Side-chain changes in a minibinder for glycine cleavage system H protein

The target is a bacterial glycine cleavage system H protein, the lipoyl-bearing carrier in glycine breakdown. Its binding site spans strands, loops and helical turns, and mixes acidic with nonpolar side chains.

Target sequence: METYFTKEHEWVKVKEGVAAVGITEYAAHQLGDVTFVELPQVGKQVKQFEVLAAIESVKAASDIYAPVSGKVTQVNEALDDRPEIVNEAAEEAGWIAWIEMGDTSELNGLLTREQYDEYLKGLE

The starting binder, a helical protein of 68 residues: SFLTPRERREAEKRKKILRRLLDELEAADGSEEARRLVARVRRHIERMDNETLRRLNIEAVIMIKAAQ

Co-folded model of the target and the binder:
């Protein structure tokens, strides 16, 4: 399983052409207490960097962009009941959606963990 | 005005979250003020619009955090 990141603070965990997507712990912290997650519909076709979902918190609202193109095959329905899971476990139980990838070469433009950590240092 | 199907689904999700938060607030904050607020919101929640639900959801989270 390989992990990638975007500069918009999405993480992507890839196994066998399926991408699990969420927001990073950094992004969850910056948002504050999450109050609502707008999940995509299962079956939705998205293009890379198209809006996939949205998150609302006590102080902000933000779009979540698809890190890769493909079809949404699962969504984390637990977030419909408990959106605060995103704050509790952003990079584990707080996942947003799974995308069955159409073009795995799109990962080549994304950040590795090391590159993402370096990117975060530049935001300080 | 009339709610679209999407707006109706959103409202139902927000109500479900808010009902859970009201239970949590009631458990966390035993004050008379909290009890009256919880009772008032429960009485009217079914007719609240998305903007009101969003605002109350935020307020409830803030109050729960303040009581912890």

On the target, Thr35, Phe36, Glu38, Glu56 and Ser57 lie in strands; Asp33, Gln41, Val58 and Arg82 in loops; and Asp80, Asp81, Pro83 and Glu84 in helices. The binder faces them with helices 1 and 3. Every structure and outcome here is computed, and none is measured in the laboratory. Each trial changes the best binder so far, the incumbent, and is compared with it.

Trial 1. The binder's Arg6, in helix 1, forms a salt bridge with target Glu38, and its Ile58, in helix 3, rests against target Val58. What does R6P/I58K do?

Prediction: The variant is expected to be a weaker binder, so the start remains the incumbent. It docks differently, with Pro6 making no lasting contact, while Lys58 lies against target Thr35 and Phe36 and hydrogen-bonds to the Thr35 backbone. The lost salt bridge or the new charge at position 58 could be responsible.

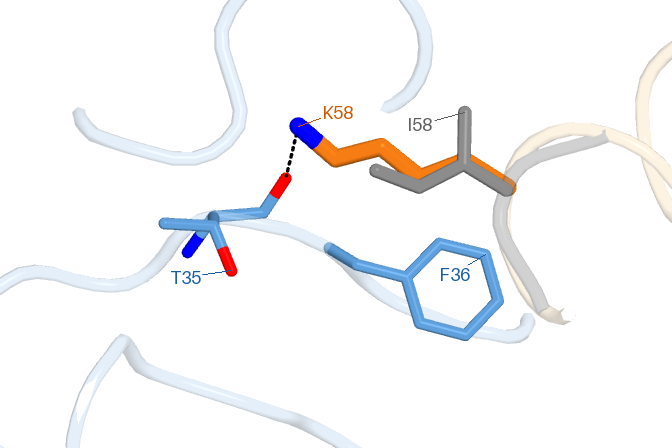
I58K near target Thr35 and Phe36, with the old binder overlaid on the new pose, the old side chain gray, the new one orange and target residues blue. Only one of the repeated predictions is pictured each time, with dashes for its possible hydrogen bonds; the text follows the consensus of the predictions, so the two can differ.

Trial 2. Binder Arg14, in helix 1, lies against target Phe36 and pairs with target Glu56. How does R14K fare?

Prediction: A much weaker binder is expected, and Arg14 stays. The variant cannot be placed reliably on the target. Lysine keeps the charge, so the position probably depends on arginine's reach and flat guanidinium group, which can meet an aromatic ring and a carboxylate together.

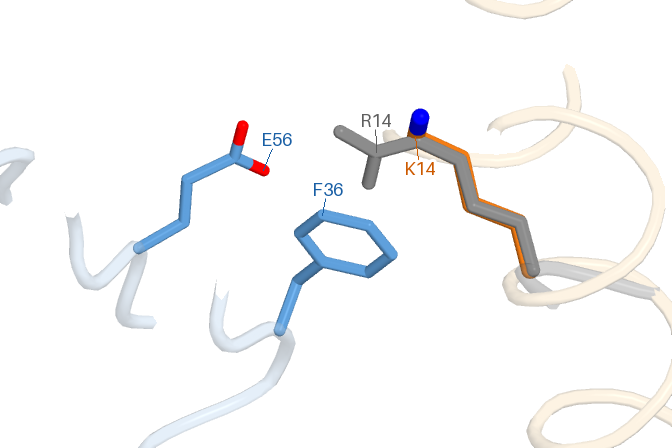
R14K overlaid on the incumbent's pose, with target Phe36 and Glu56.

Trial 3. R6F/R14T replaces the binder arginine that pairs with target Glu38 and the one that meets target Phe36 and Glu56. What follows?

Prediction: The pair is expected to make a far weaker binder and is dropped. No trustworthy docking emerges. Neither new side chain can form a salt bridge, and trial 2 suggests that losing Arg14 could be enough, leaving the effect of Phe6 unknown.

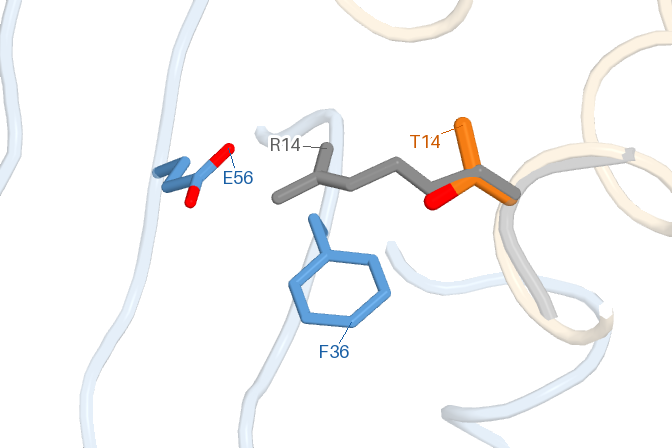
R14T overlaid on the incumbent's pose, with target Phe36 and Glu56.

Trial 4. Binder Arg20, in helix 1, hydrogen-bonds to the backbone of target Asp81, leans on target Arg82 despite their like charges, and pairs with target Glu84. What happens with R20L?

Prediction: This is expected to be a much weaker binder, so Arg20 is retained. The modelled complex has no dependable arrangement, plausibly because leucine offers neither a side-chain hydrogen bond nor a charge to this polar patch.

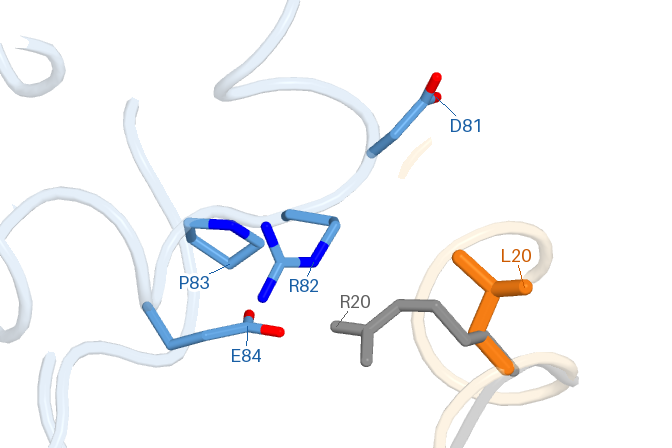
R20L overlaid on the incumbent's pose, with target Asp81, Arg82, Pro83 and Glu84.

Trial 5. Ala60, in binder helix 3, has no consistent contact with the target. What is the effect of A60V?

Prediction: Binding is expected to be about the same, and the incumbent stands. Val60 also stays clear of the target, which may explain the tolerance. Binder Glu10 loses its contact with target Phe36 at no evident cost.

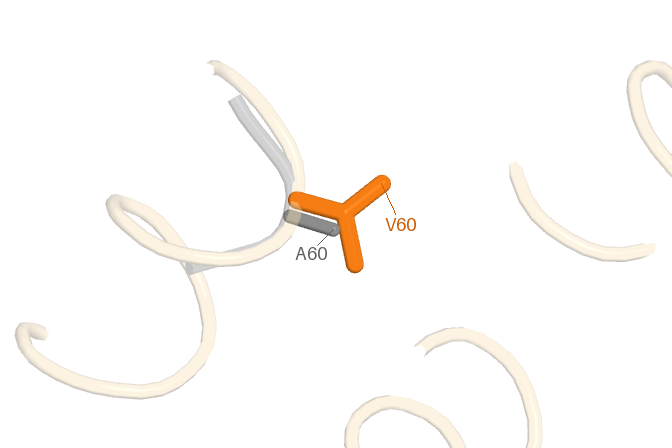
A60V, with no target residue near enough to draw.

Trial 6. Binder Ile17, in helix 1, nestles against target Asp80 and Pro83. How does I17K compare?

Prediction: The lysine variant is expected to be a far weaker binder and is set aside. Its position on the target is uncertain. Although acidic residues are nearby, this spot seems to need nonpolar packing against the proline ring, where a charge would be costly to bury.

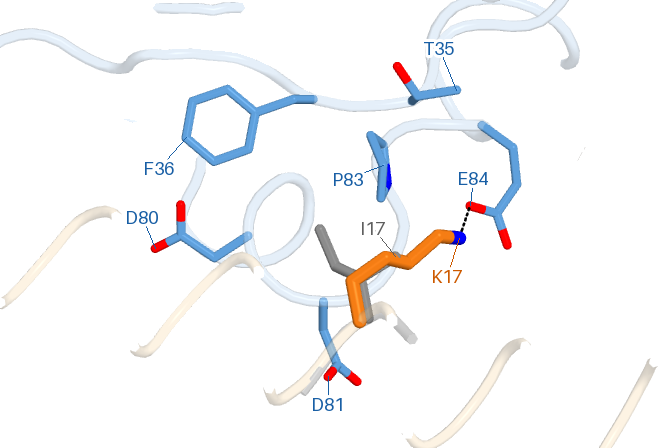
I17K with target Thr35, Phe36, Asp80, Asp81, Pro83 and Glu84.

Trial 7. Binder Leu22, in helix 1, makes no regular target contact, while binder Ile58 touches target Val58. What comes of L22A/I58N?

Prediction: A stronger binder is expected, and it becomes the incumbent. Ala22 remains off the interface, and Asn58 only grazes target Thr35, Ser57 and Val58. Binder Glu24 now sits near the like-charged target Glu84. These contacts do not explain the gain, and neither change can be credited alone.

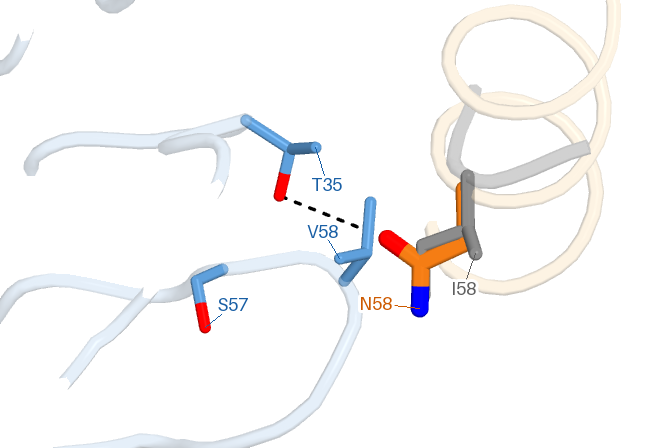
I58N with target Thr35, Ser57 and Val58.

Trial 8. In binder helix 1, Arg9 brushes target Gln41, and Arg14 still meets target Phe36 and Glu56. What does R9H/R14K do?

Prediction: It is expected to give a much weaker binder, and neither change is kept. No reliable complex is found. R14K did the same alone in trial 2, so it is the likely cause, and little can be said about His9.

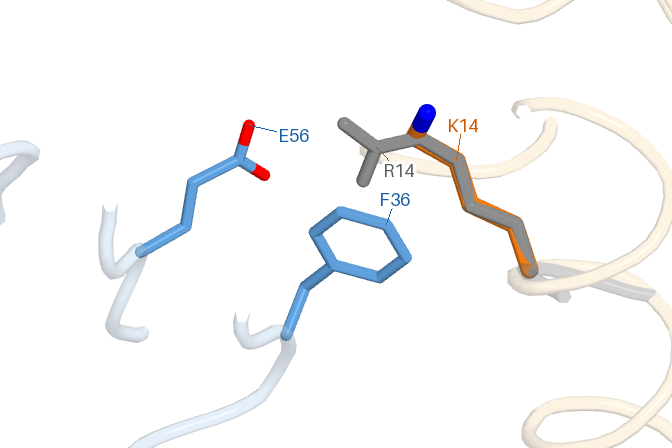
R14K overlaid on the incumbent's pose, beside target Phe36 and Glu56.

Trial 9. Binder Lys65, in helix 3, lies against target Asp33 and forms a salt bridge with it. How does K65Y fare?

Prediction: Far weaker binding is expected, so Lys65 stays. The variant finds no convincing placement. Tyrosine is bulky and neutral, and probably cannot replace a flexible positive side chain beside this acidic loop residue.

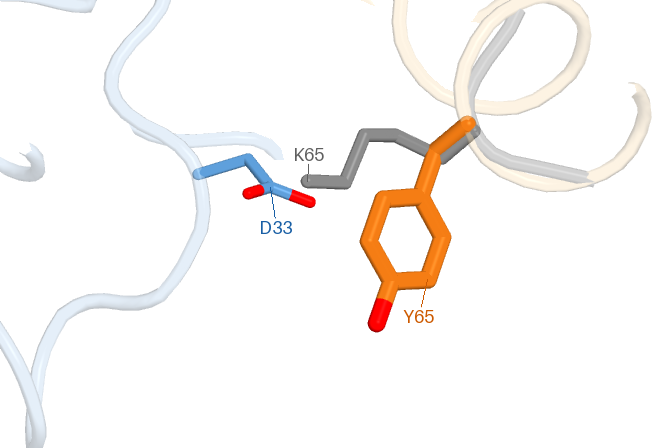
K65Y overlaid on the incumbent's pose, with target Asp33.

Trial 10. Binder Glu10, in helix 1, touches target Phe36 and sits close to target Glu38, which shares its charge. What happens with E10L?

Prediction: The variant is expected to be a much stronger binder and takes over as incumbent. Leu10 fits against both target residues, and binder Ile17 now reaches Phe36 too. The change likely removes charge repulsion while extending a nonpolar patch around the aromatic ring.

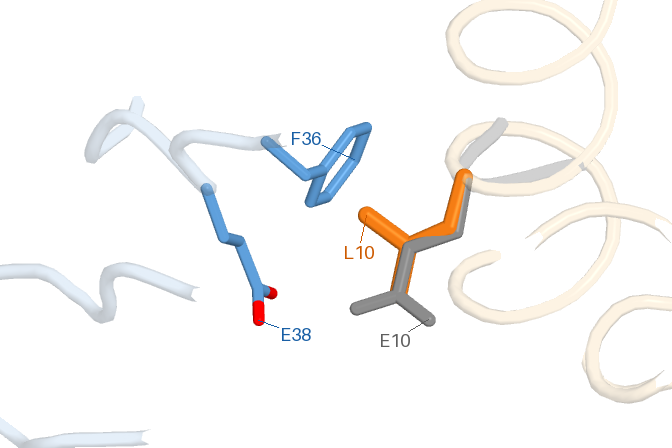
E10L with target Phe36 and Glu38.

Trial 11. Glu59, in binder helix 3, has no persistent partner on the target. What is the effect of E59I?

Prediction: Expected binding is essentially unchanged, and Glu59 is retained. Ile59 finds no partner either. Trading an acid for a nonpolar side chain apparently does little when there is no target surface to cover.

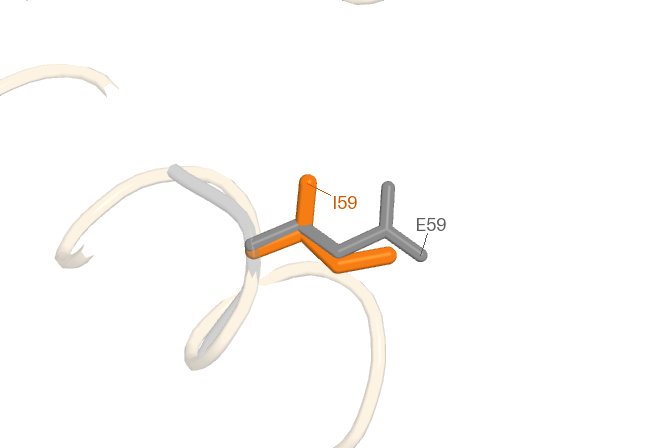
E59I, with no target residue within drawing range.

Trial 12. Binder Arg6 pairs with target Glu38, and binder Leu10 rests on target Phe36 and Glu38. How does R6E/L10R compare?

Prediction: A weaker binder is expected, so the incumbent holds. Arg10 touches Phe36 and takes up a salt bridge with Glu38, but Glu6 puts a negative charge beside that same acid, and binder Ile17 loses Phe36. Repulsion and poorer nonpolar packing may outweigh the new bridge, though the two changes cannot be separated.

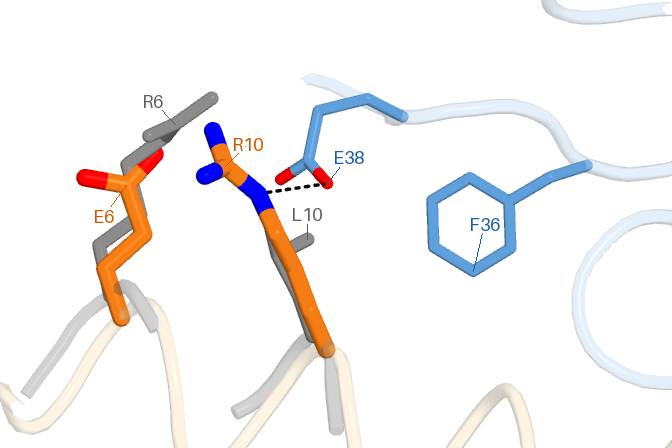
R6E/L10R with target Phe36 and Glu38.

Trial 13. Binder Arg14 meets target Phe36 and Glu56, while binder Ile17 sits against target Phe36, Asp80 and Pro83. What comes of R14Y/I17R?

Prediction: The result is expected to be a far weaker binder and is discarded. Its docking is unresolved. Tyrosine cannot form the salt bridge, and arginine brings charge to a packing position. Either could suffice, judging by the earlier single changes at these sites.

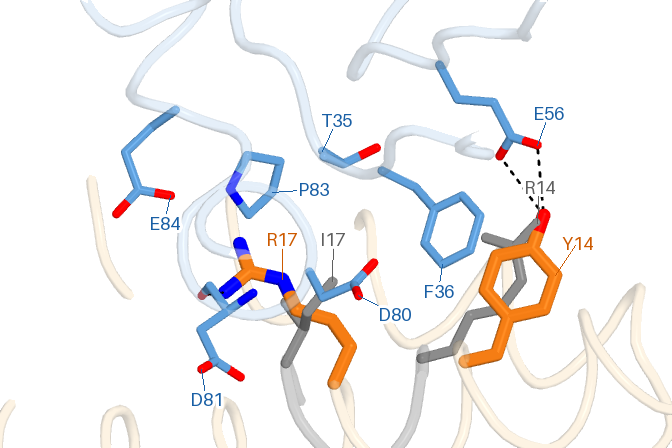
R14Y/I17R with target Thr35, Phe36, Glu56, Asp80, Asp81, Pro83 and Glu84.

Trial 14. Arg40, in binder helix 2, makes no sustained target contact. What does R40M do?

Prediction: A binder of similar strength is expected, and the change is not carried forward. Met40 is likewise out of contact, presumably because helix 2 lies outside the binding face.

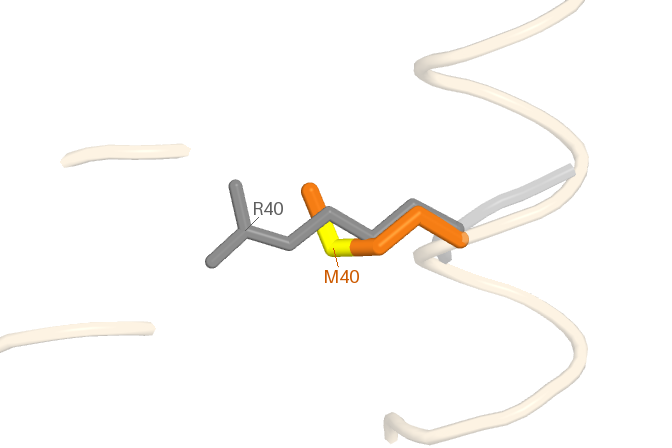
R40M, with no target residue close enough to show.

Trial 15. Binder Asn57, in helix 3, lightly touches target Thr35. How does N57L fare?

Prediction: This variant is expected to be a stronger binder and is the new incumbent. Leu57 still only skims Thr35, so the contacts offer no explanation. Leucine favors helices more than asparagine does and might steady helix 3.

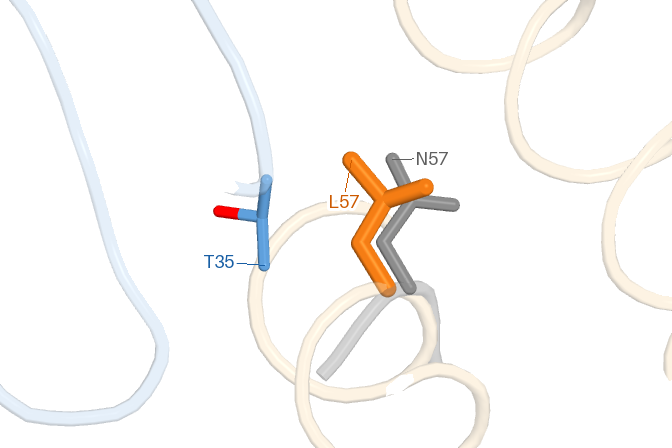
N57L with target Thr35.

Trial 16. Binder Arg20 still engages the target's Asp81 backbone, Arg82 and Glu84. What happens with R20K?

Prediction: A much weaker binder is expected, and Arg20 stays. Lys20 keeps the backbone hydrogen bond and remains near the positive Arg82, but loses the packing against it and the salt bridge with Glu84. Binder Glu24 is also no longer close to Glu84. Together with R20L, this suggests that the site needs arginine's length and broad charged tip.

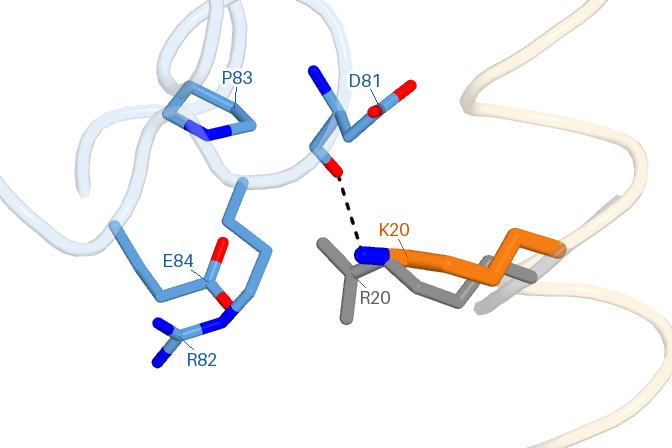
R20K with target Asp81, Arg82, Pro83 and Glu84.

The best design overall carries E10L/L22A/N57L/I58N and is expected to be a much stronger binder than the start, with a confidently modelled interface.

Final sequence: SFLTPRERRLAEKRKKILRRLADELEAADGSEEARRLVARVRRHIERMDNETLRRLLNEAVIMIKAAQ

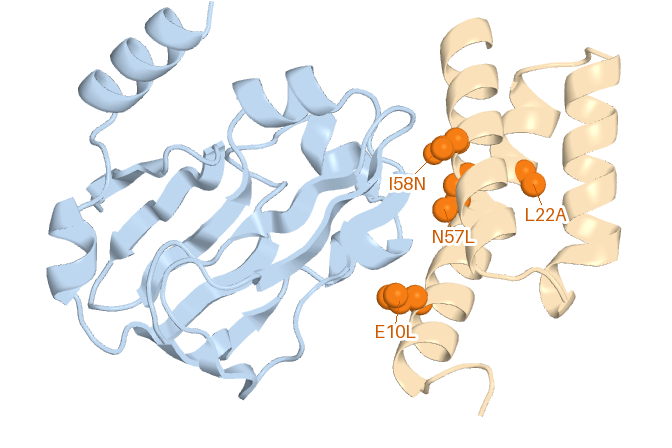
The whole final complex, with the target pale blue, the binder pale orange and side chains that differ from the start as orange spheres.

Against this target, the predictions favor a nonpolar patch bordered by positive side chains. On binder helix 1, Leu10 and Ile17 cover target Phe36, and Ile17 also meets target Asp80 and Pro83. Arginine is favored at binder position 14, facing target Phe36 and Glu56, and at position 20, facing target Asp81, Arg82 and Glu84. The binder's Arg6, Lys13 and Lys16 pair with target Glu38, Asp80 and Asp81 respectively, although none is changed alone.

On helix 3, the predictions favor a positive Lys65 opposite target Asp33, leucine at position 57, and Asn58 as tested together with Ala22 in helix 1. Binder Val61 and Ile62 cover target Val58, and binder Arg54 leans on target Glu56, but their importance is untested. The predictions argue against replacing Arg14 or Arg20, even with lysine, against a positive charge at position 17 or tyrosine at position 65, and against placing an acid beside target Glu38.